# A minibinder and its mutants against a Planctomycetia protein

The starting design is a helical minibinder of 93 residues, and the modelling cannot place it on its target with any certainty. That target is a carboxypeptidase regulatory-like domain-containing protein from Planctomycetia, possibly just one domain of it. Nothing here is measured: all structures and effects on binding are computed.

Target sequence: MIQRISRATVCIMLAGCLTTFTACSTKPSYQEVEIYPTSGSVTVKGEPAYGAVVILHPQGDVGMTKGNRVFAKVKEDGTFAMTTYITEDGAPAGEYLATVIWPLDPNARGPSPDRLRGKYATASQSDLTVMVEEGENQIPPWEL

Starting binder: DEIEAEIRRLVEALGAGRPPEEIARLLDALADRYDEEFTRRFREILLSQTGGLSRRQVERQVRILENYRFARQVGAEPDPAATADEFRRVLAQ

The predicted pose of the binder on its target:
């Protein structure tokens, strides 16, 4: 049927399409925001928190869609680098509260008891703040 | 084999635009089967799709699934409908 009237285009639809903000149907509804490398480390009583999951919860609007999270899994040496879109690519600039959960069984298919006993499990319980700025970001080491 | 069948059901449902409720059930079933073999098989199936998904689109899809799985693992209560929307947005790039 209708070719979308691509050019023909009606003055009304034409002008609207080109000037509408996020409603322009000629563009993908999805855009990635600028991200910056962000890394850190986690130890607990001197032990690397291998397998812990770190999630950064924005304290303001950083431009990401609701279906995407800034997360990392802590490596054997206790270090981590944040992932937003592809492995260890970074995080959007902004202020975050970090949650850290260290599953007792890192291979469990659902929730596993948290070795940190929930102390950092939600943004309301955590006091771990992270500021991501343009450029490279090194989070001060967390000794939890 | 069962894992591959579930992965193919998710991929087909996303491509067919199935209702968010169905996508949510498939995502939950997949989140319950976390392991590296599962992630590898998901990537392989996406790469076998005709239609020219870019390597970046494939990796984005893999990361969306892993984000969902990790959220469930730590009790962060993922949003299946928003996750399904994110999958579809990557496909529309």
């Amino acid at each position: 049927m209708i070719q979308r009237i691509s050019r023909a285009t009606v003055c009304i639809m034409l002008a609207g399409c080109l000037t509408t903000f996020t409603a322009c149907s000629t563009k993908p509804s999805y855009q990635e925001v600028e991200i910056y490398p962000t890394s850190g480390s986690v130890t607990v009583k001197g032990e690397p928190a291998y397998g812990a999951v770190v999630i950064l919860h924005p304290q303001g609007d950083v431009g990401m869609t609701k279906g995407n999270r800034v997360f990392a899994k802590v490596k054997e040496d206790g270090t981590f680098a944040m992932t937003t879109y592809i492995t260890e690519d970074g995080a959007p600039a902004g202020e975050y509260l970090a949650t850290v959960i260290w599953p007792l069984d890192p291979n469990a298919r659902g929730p596993s008891p948290d070795r940190l006993r929930g102390k950092y499990a939600t943004a309301s319980q955590s006091d771990l703040t992270v500021m991501v700025e343009e450029g490279e970001n090194q989070i001060p080491p967390w000794e939890l | 084999d069962e894992i591959e069948a579930e992965i193919r059901r998710l991929v087909e449902a996303l491509g067919a635009g199935r209702p968010p409720e169905e996508i949510a059930r498939l995502l939950d079933a997949l989140a319950d089967r976390y392991d590296e073999e599962f992630t590898r098989r998901f990537r392989e199936i996406l790469l076998s799709q005709t239609g020219g998904l870019s390597r970046r689109q494939v990796e984005r899809q893999v990361r969306i699934l892993e984000n969902y799985r990790f959220a469930r693992q730590v009790g962060a209560e993922p949003d299946p409908a928003a996750t399904a929307d994110e999958f579809r947005r990557v496909l529309a790039q």

Each mutant is made from the working design, the best so far, and compared with it. Mutations are always in the binder, and target residues are marked as such.

## Val74→Ile + Glu86→Ile

Val74 lies in helix 4 and Glu86 in helix 5, neither with reliable contacts. Is it true that this mutant binds less well than the start?

Yes, it is predicted to bind less well. Its placement is also uncertain, so contacts cannot explain why.

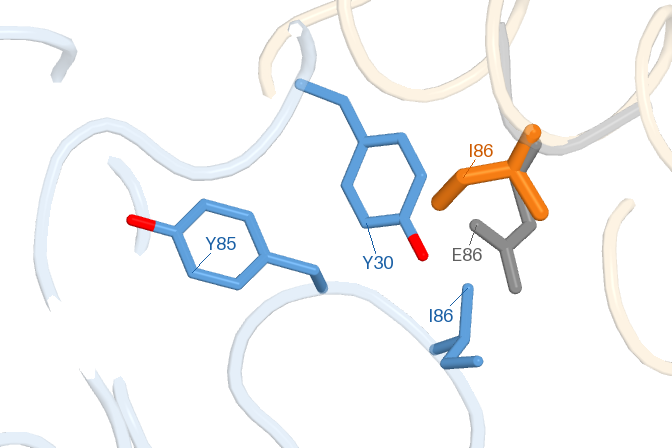
Glu86→Ile, with the old side chain in gray, the new one in orange, and target Tyr30, Tyr85 and Ile86 in blue. Dashes in these pictures mark polar contacts in a single prediction; the discussion ignores those that don't recur across predictions.

## Asn67→Gln

Asn67, in helix 4, has no dependable partner, and glutamine lengthens it by one carbon. Does the mutant show enhanced affinity?

Yes, predicted affinity is greatly enhanced, and this becomes the working design. Gln67 hydrogen-bonds to target Asn68 and the backbone of target Arg69 and Thr84, while resting against target Arg69 and Phe71. The extra reach probably lets the amide meet these loops and anchor the helix.

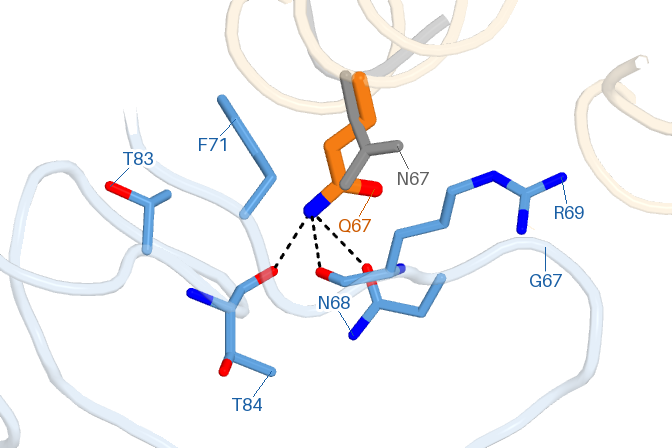
Asn67→Gln among target Asn68, Arg69, Phe71 and Thr84.

## Phe70→Leu + Pro78→Tyr

Phe70, in helix 4, leans on target Phe71 and Lys73, while the loop residue Pro78 grazes target Arg69. Are these mutations likely to reinforce the interaction?

Yes, the model expects it to be reinforced, and both are kept. Leu70 still meets target Phe71, Tyr78 only grazes target Arg69, and binder Arg56 leaves target Ile86. Leucine may fit the target strand more comfortably, but the contacts show no obvious gain and neither mutation is tested alone.

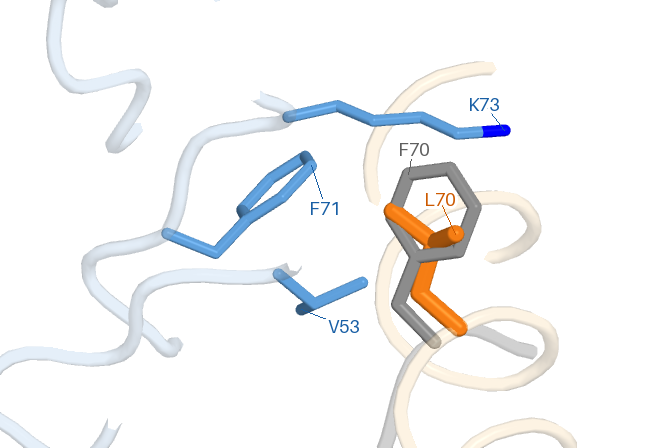
Phe70→Leu beside target Val53, Phe71 and Lys73.

## Val74→Phe + Glu86→Gln + Ala92→Glu

Val74 nestles against target Val53 and Ile101. In helix 5, Glu86 hydrogen-bonds to target Thr65 and Asn68, and Ala92 brushes target Pro28. Is this mutant a gain, a loss or neutral for binding?

It is a large predicted loss, and the binder can no longer be placed reliably. A phenyl ring may be too bulky for valine's niche, though the other mutations could contribute.

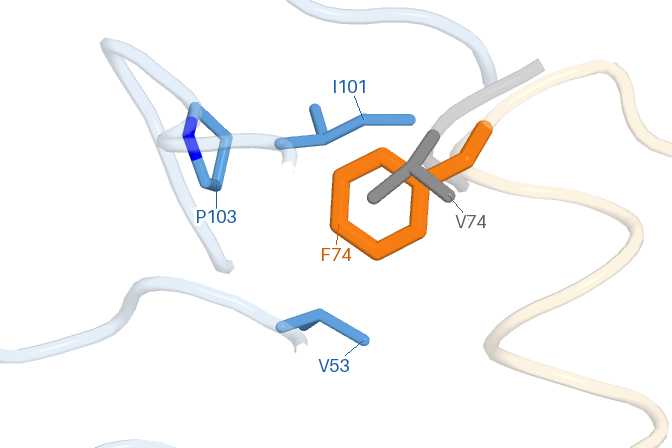
Val74→Phe with target Val53, Ile101 and Pro103.

## Asp32→Trp + Leu70→Trp

Asp32, in helix 2, hydrogen-bonds through its backbone to target Arg109, and Leu70 touches target Phe71. Which binds more strongly, the mutant or the working design?

The working design does, by prediction. Trp32 lies along target Arg109, Gly110 and Pro111 without the hydrogen bond, and Trp70 reaches target Phe71 and Lys73 as phenylalanine did. The lost bond or the return of a large ring at position 70 could be responsible.

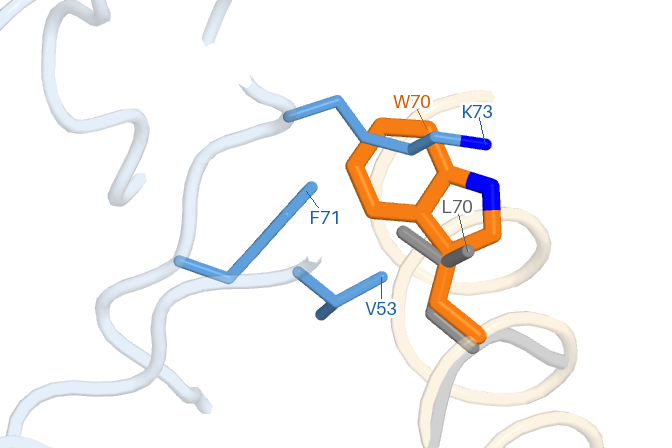
Leu70→Trp beside target Val53, Phe71 and Lys73.

## Arg63→Lys

Arg63, in helix 4, lies against target Tyr85 and Ile86 and hydrogen-bonds to target Thr87. Is lysine better, worse or a tie?

The prediction is roughly a tie, so arginine stays. Lys63 keeps those interactions and adds packing with target Thr83 and Thr87, while binder Leu70 reaches target Val53. Either long, positive side chain seems to suit this loop.

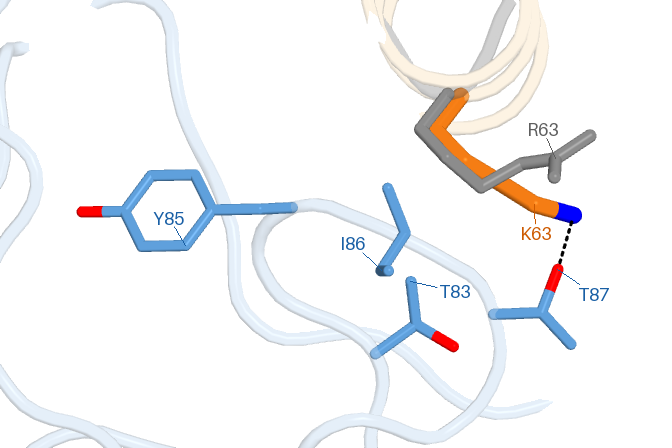
Arg63→Lys with target Thr83, Tyr85, Ile86 and Thr87.

## Ala71→Leu + Glu77→Asp + Ala82→Ile

Ala71, in helix 4, just reaches target Arg69, to which the loop residue Glu77 hydrogen-bonds through its backbone. Ala82, in helix 5, touches target Lys66. Is it true that this mutant binds less well than the working design?

No, it is predicted to bind better, and all three mutations carry forward. Leu71 settles against target Arg69, which Asp77 only skims, and Ile82 brushes target Gly67. Elsewhere, binder Glu36 gains a salt bridge to target Lys73, and binder Asp35 and Glu59 meet target Arg109 and Ile86 respectively. Some contacts go, including binder Arg63's bond to target Thr87. The benefit may come from a broad adjustment of the fit, and no single mutation can claim it.

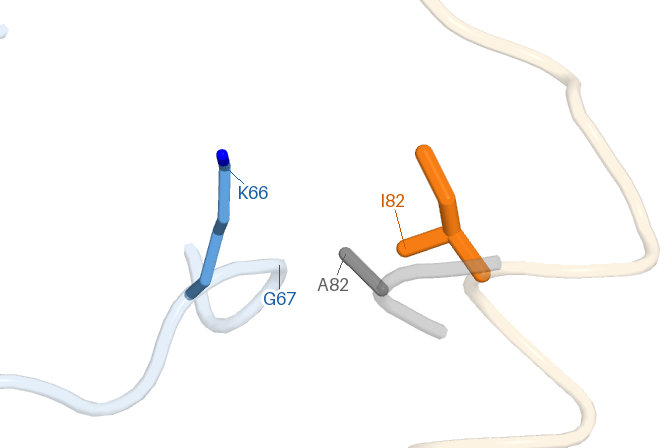
Ala82→Ile near target Lys66 and Gly67.

## Gln73→Asn + Val74→Ala + Gln93→Ala

Gln73, in helix 4, touches target Pro103 and hydrogen-bonds to the backbone of target Pro106 and Ala108; its own backbone bonds to that of target Ser112. Val74 meets target Val53 and Ile101, and the terminal Gln93 meets target Tyr30. Does shortening all three enhance affinity?

No, computed affinity is sharply diminished. Asn73 touches only target Gly110, Ala74 loses target Val53, and Ala93 keeps target Tyr30. Insufficient reach at positions 73 and 74 is a likely cause.

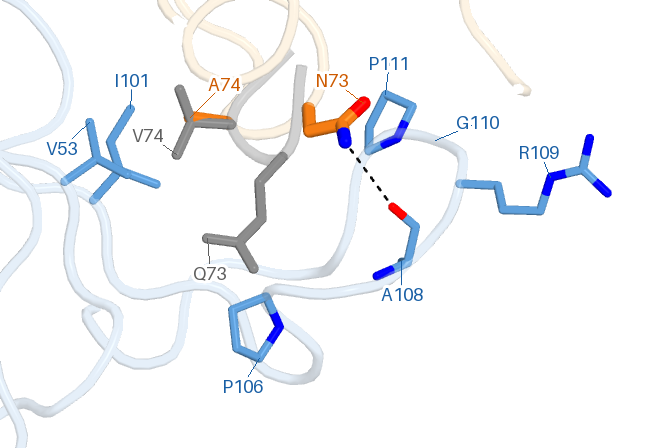
Gln73→Asn + Val74→Ala with target Val53, Ile101, Pro106, Ala108 and Gly110.

## Arg56→Tyr

Arg56, in helix 4, forms a salt bridge with target Glu32. Is tyrosine likely to reinforce the interaction?

No, it is expected to undermine it. Tyr56 hydrogen-bonds to target Glu32 and touches target Ile86, but the binder shifts and its Glu36 loses the bridge to target Lys73. A neutral hydroxyl is probably a poor substitute for a complementary charge.

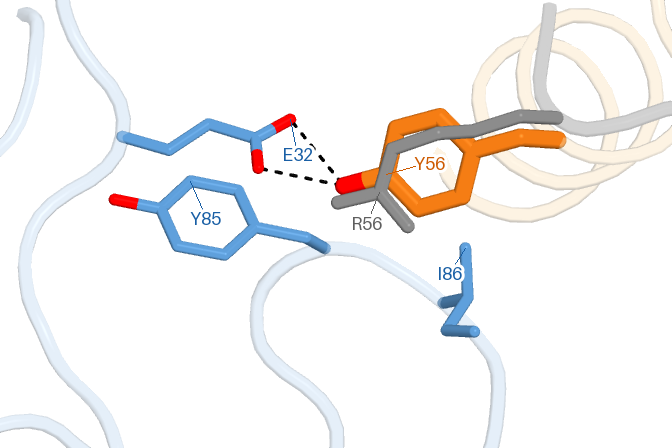
Arg56→Tyr with target Glu32, Tyr85 and Ile86.

## Gln73→Ser + Val74→Ser

Gln73 holds the target loop around Pro106, while Val74 covers target Val53 and Ile101. Does a pair of serines count as a gain, a loss or neutral?

It is a large loss in modelled binding. Ser73 makes no lasting contact, and Ser74 retains only target Ile101. Serine appears too short to reach the loop, and too small and polar for the hydrophobic patch.

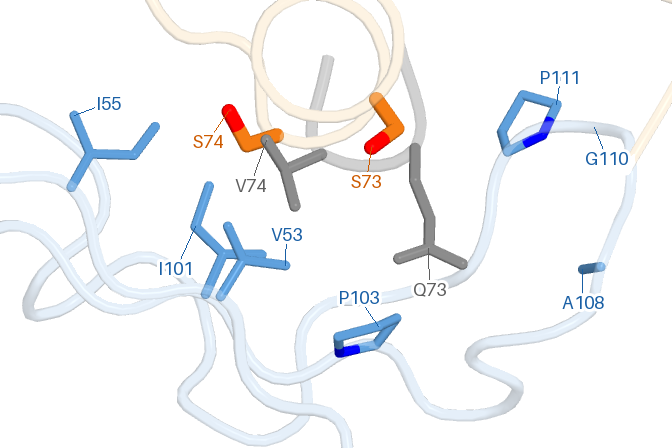
Gln73→Ser + Val74→Ser with target Val53, Ile101, Pro103 and Ala108.

## Arg33→Val

Arg33, in helix 2, makes only glancing contact with target Arg109. Which holds the target more strongly, this mutant or the working design?

The working design is predicted to be far stronger. Val33 still grazes target Arg109, but the salt bridges from binder Asp35 to target Arg109 and from binder Glu36 to target Lys73 disappear. Valine is poorly suited to helices and may disturb the segment that presents these acids.

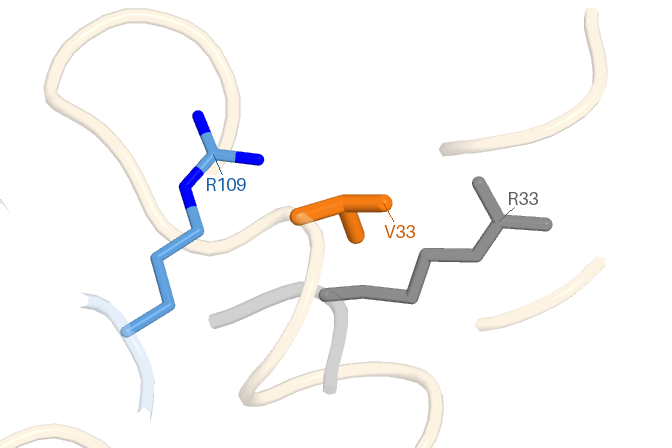
Arg33→Val near target Arg109.

## Gln73→Arg

Gln73 rests on target Pro103 and bonds to the backbone of target Pro106, Ala108 and Ser112. Is arginine better, worse or a tie?

It is much worse in the prediction. Arg73 touches target Pro106 and keeps that bond, but loses the others and sits near the positive target Lys73. A poorer match to the loop is the likely problem, perhaps compounded by repulsion.

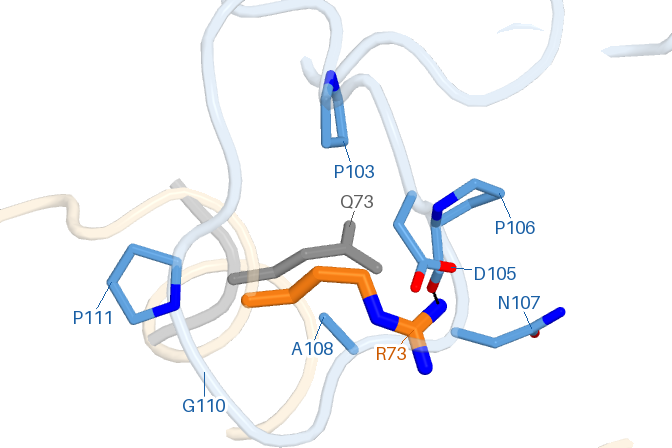
Gln73→Arg beside target Pro103, Pro106 and Ala108.

## Tyr34→Ile + Gln67→Met + Ala92→Trp

The loop residue Tyr34 skims target Ala108 and Arg109, Gln67 now bonds to the backbone of target Gly67 and Arg69, and Ala92 has no stable partner. Is it true that this mutant falls short of the working design?

Yes, its predicted binding is weaker. Ile34 loses touch with the target, Trp92 reaches target Lys27, and Met67 lies against target Asn68, Arg69 and Phe71 without hydrogen bonds. Losing the amide plausibly matters, though that mutation is not isolated.

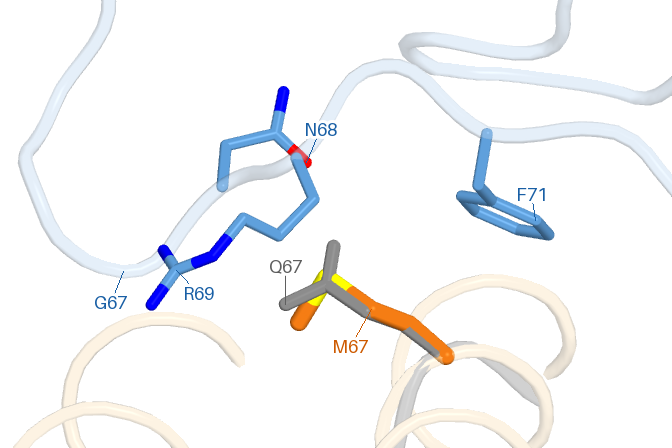
Gln67→Met among target Gly67, Asn68, Arg69 and Phe71.

## Arg72→Ala + Asp77→Ala

Arg72, in helix 4, lightly touches target Arg109, Gly110 and Pro111, and Asp77 skims target Arg69. Do alanines here enhance affinity?

No, modelled affinity falls steeply. Ala72 still grazes target Gly110 and Pro111, and Ala77's backbone bonds to target Arg69. However, the binder shifts, losing the bridge to target Lys73 and its Arg63's bond to target Thr84. Local contacts explain little, so the effect may be indirect.

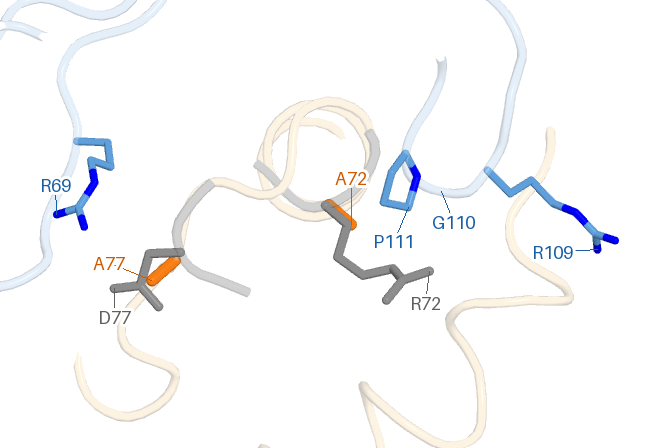
Arg72→Ala + Asp77→Ala with target Arg69, Arg109, Gly110 and Pro111.

## Ala31→Leu + Asp35→Phe + Arg63→Glu

Ala31, in helix 2, brushes target Arg109, which forms a salt bridge with the binder's loop residue Asp35. Arg63 now spans target Phe71 and Thr83 through Ile86. Are these mutations likely to reinforce binding?

No, they are predicted to undermine it severely. Leu31 has no lasting contact, Phe35 lies along target Asn107 through Arg109 without the bridge, and Glu63 reaches only target Ile86 and Thr87, hydrogen-bonding to the latter. Lost charge pairing and reduced packing at position 63 may both contribute.

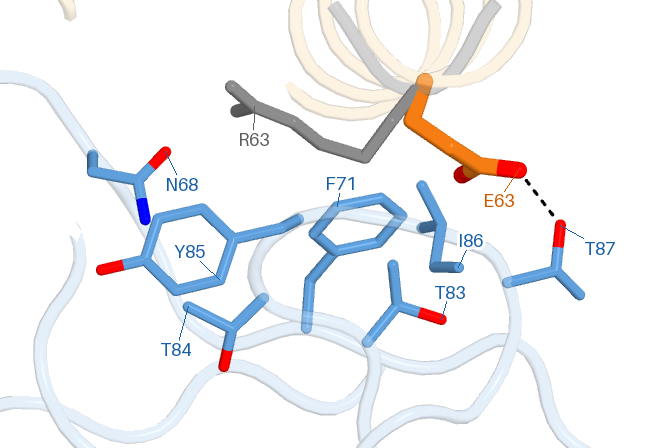
Arg63→Glu with target Phe71 and Thr83 through Thr87.

## Arg33→Met + Glu66→Met

Arg33 grazes target Arg109, and Glu66, in helix 4, rests against target Phe71. Are methionines a gain, a loss or neutral?

They are a predicted loss. Both keep the old contacts, yet binder Asp35 and Glu36 lose their salt bridges, just as with Val33. Since methionine suits helices, this suggests that arginine itself helps position those acids, although Met66 may contribute.

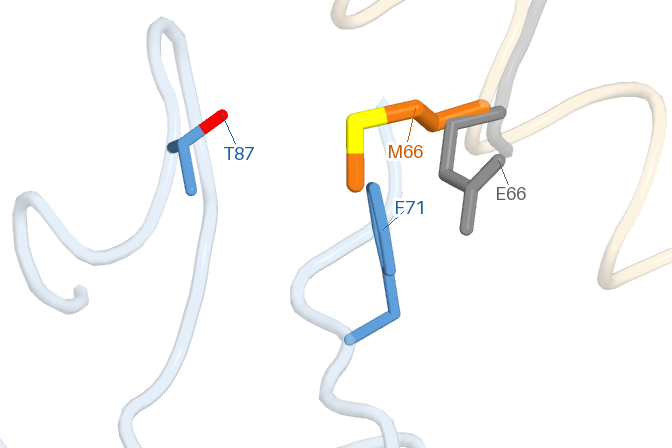
Glu66→Met near target Phe71 and Thr87.

## Arg72→Tyr + Gln73→Arg

Arg72 skims target Arg109 through Pro111, and Gln73 bonds to the same loop's backbone. Which binds more strongly, the mutant or the working design?

The model favors the working design. Tyr72 meets target Gly110, Arg73 bonds only to target Ala108, and binder Asp35 loses its salt bridge. Again, arginine seems unable to reproduce glutamine's hydrogen bonding.

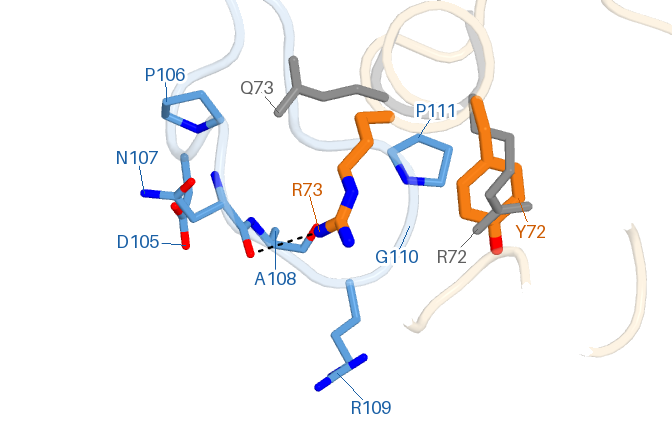
Arg72→Tyr + Gln73→Arg along target Asp105 through Pro111.

## Arg56→Met + Gln67→Met + Arg69→Val

Arg56 pairs with target Glu32, and Gln67 bonds to the backbone of target Gly67 and Arg69. The binder's own Arg69, in helix 4, lies near the like-charged target Lys73. Is this mutant better, worse or a tie?

It is predicted to be worse. Met56 touches target Tyr30 and Ile86, Met67 touches target Asn68, Arg69 and Phe71, and Val69 has no regular partner. Any relief from repulsion seems outweighed by the lost salt bridges, including binder Glu36's, and hydrogen bonds.

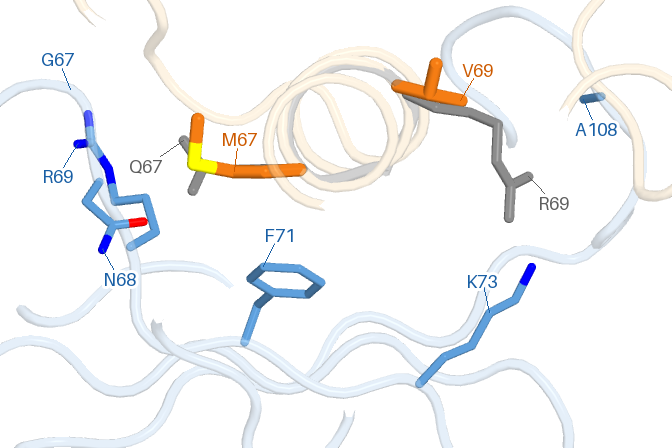
Gln67→Met + Arg69→Val with target Gly67, Asn68, Arg69, Phe71 and Lys73.

## The best design and what the target wants

The best design carries Asn67→Gln + Phe70→Leu + Ala71→Leu + Glu77→Asp + Pro78→Tyr + Ala82→Ile. It is predicted to bind far better than the start, with a confidently modelled interface.

Final binder: DEIEAEIRRLVEALGAGRPPEEIARLLDALADRYDEEFTRRFREILLSQTGGLSRRQVERQVRILEQYRLLRQVGADYDPAITADEFRRVLAQ

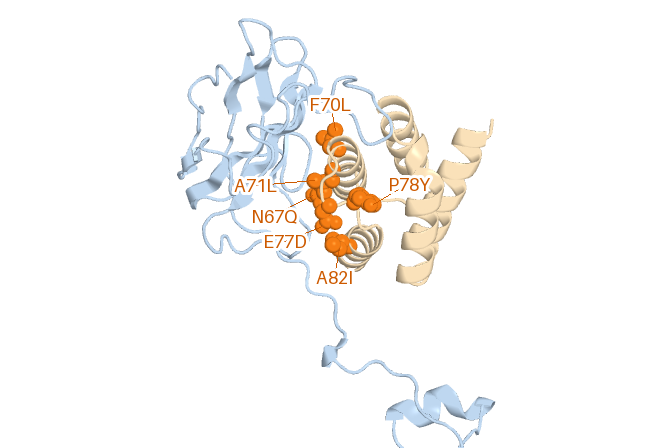
The whole final complex, with the target in pale blue, the binder in pale orange and side chains that differ from the start as orange spheres.

The predictions favor an interface carried by helix 4, with glutamines at positions 67 and 73 reaching the backbone of target loops. Gln67 is the only improvement traced to a single mutation. Nearby, they favor moderate aliphatic side chains: Leu70 on target Val53, Phe71 and Lys73, Leu71 on target Arg69, and Val74 on target Val53 and Ile101. Those preferences rest on combined mutations.

Position 63 appears to suit a long, positive side chain, either arginine or lysine. Complementary charges surround this center: binder Arg56 and Arg60 pair with target Glu32, binder Asp35 with target Arg109, and binder Glu36 with target Lys73. Toward the binder's end, Glu86 bonds to the backbone of target Asn68, while binder Arg89, Val90 and Gln93 gather around target Tyr30.

The predictions argue against shortening Gln73 or making it arginine, shrinking or greatly enlarging Val74, and trading hydrogen bonds or salt bridges for hydrophobic bulk. They also favor keeping binder Arg33, and Arg72 together with Asp77, which hardly touch the target but may position the residues that do.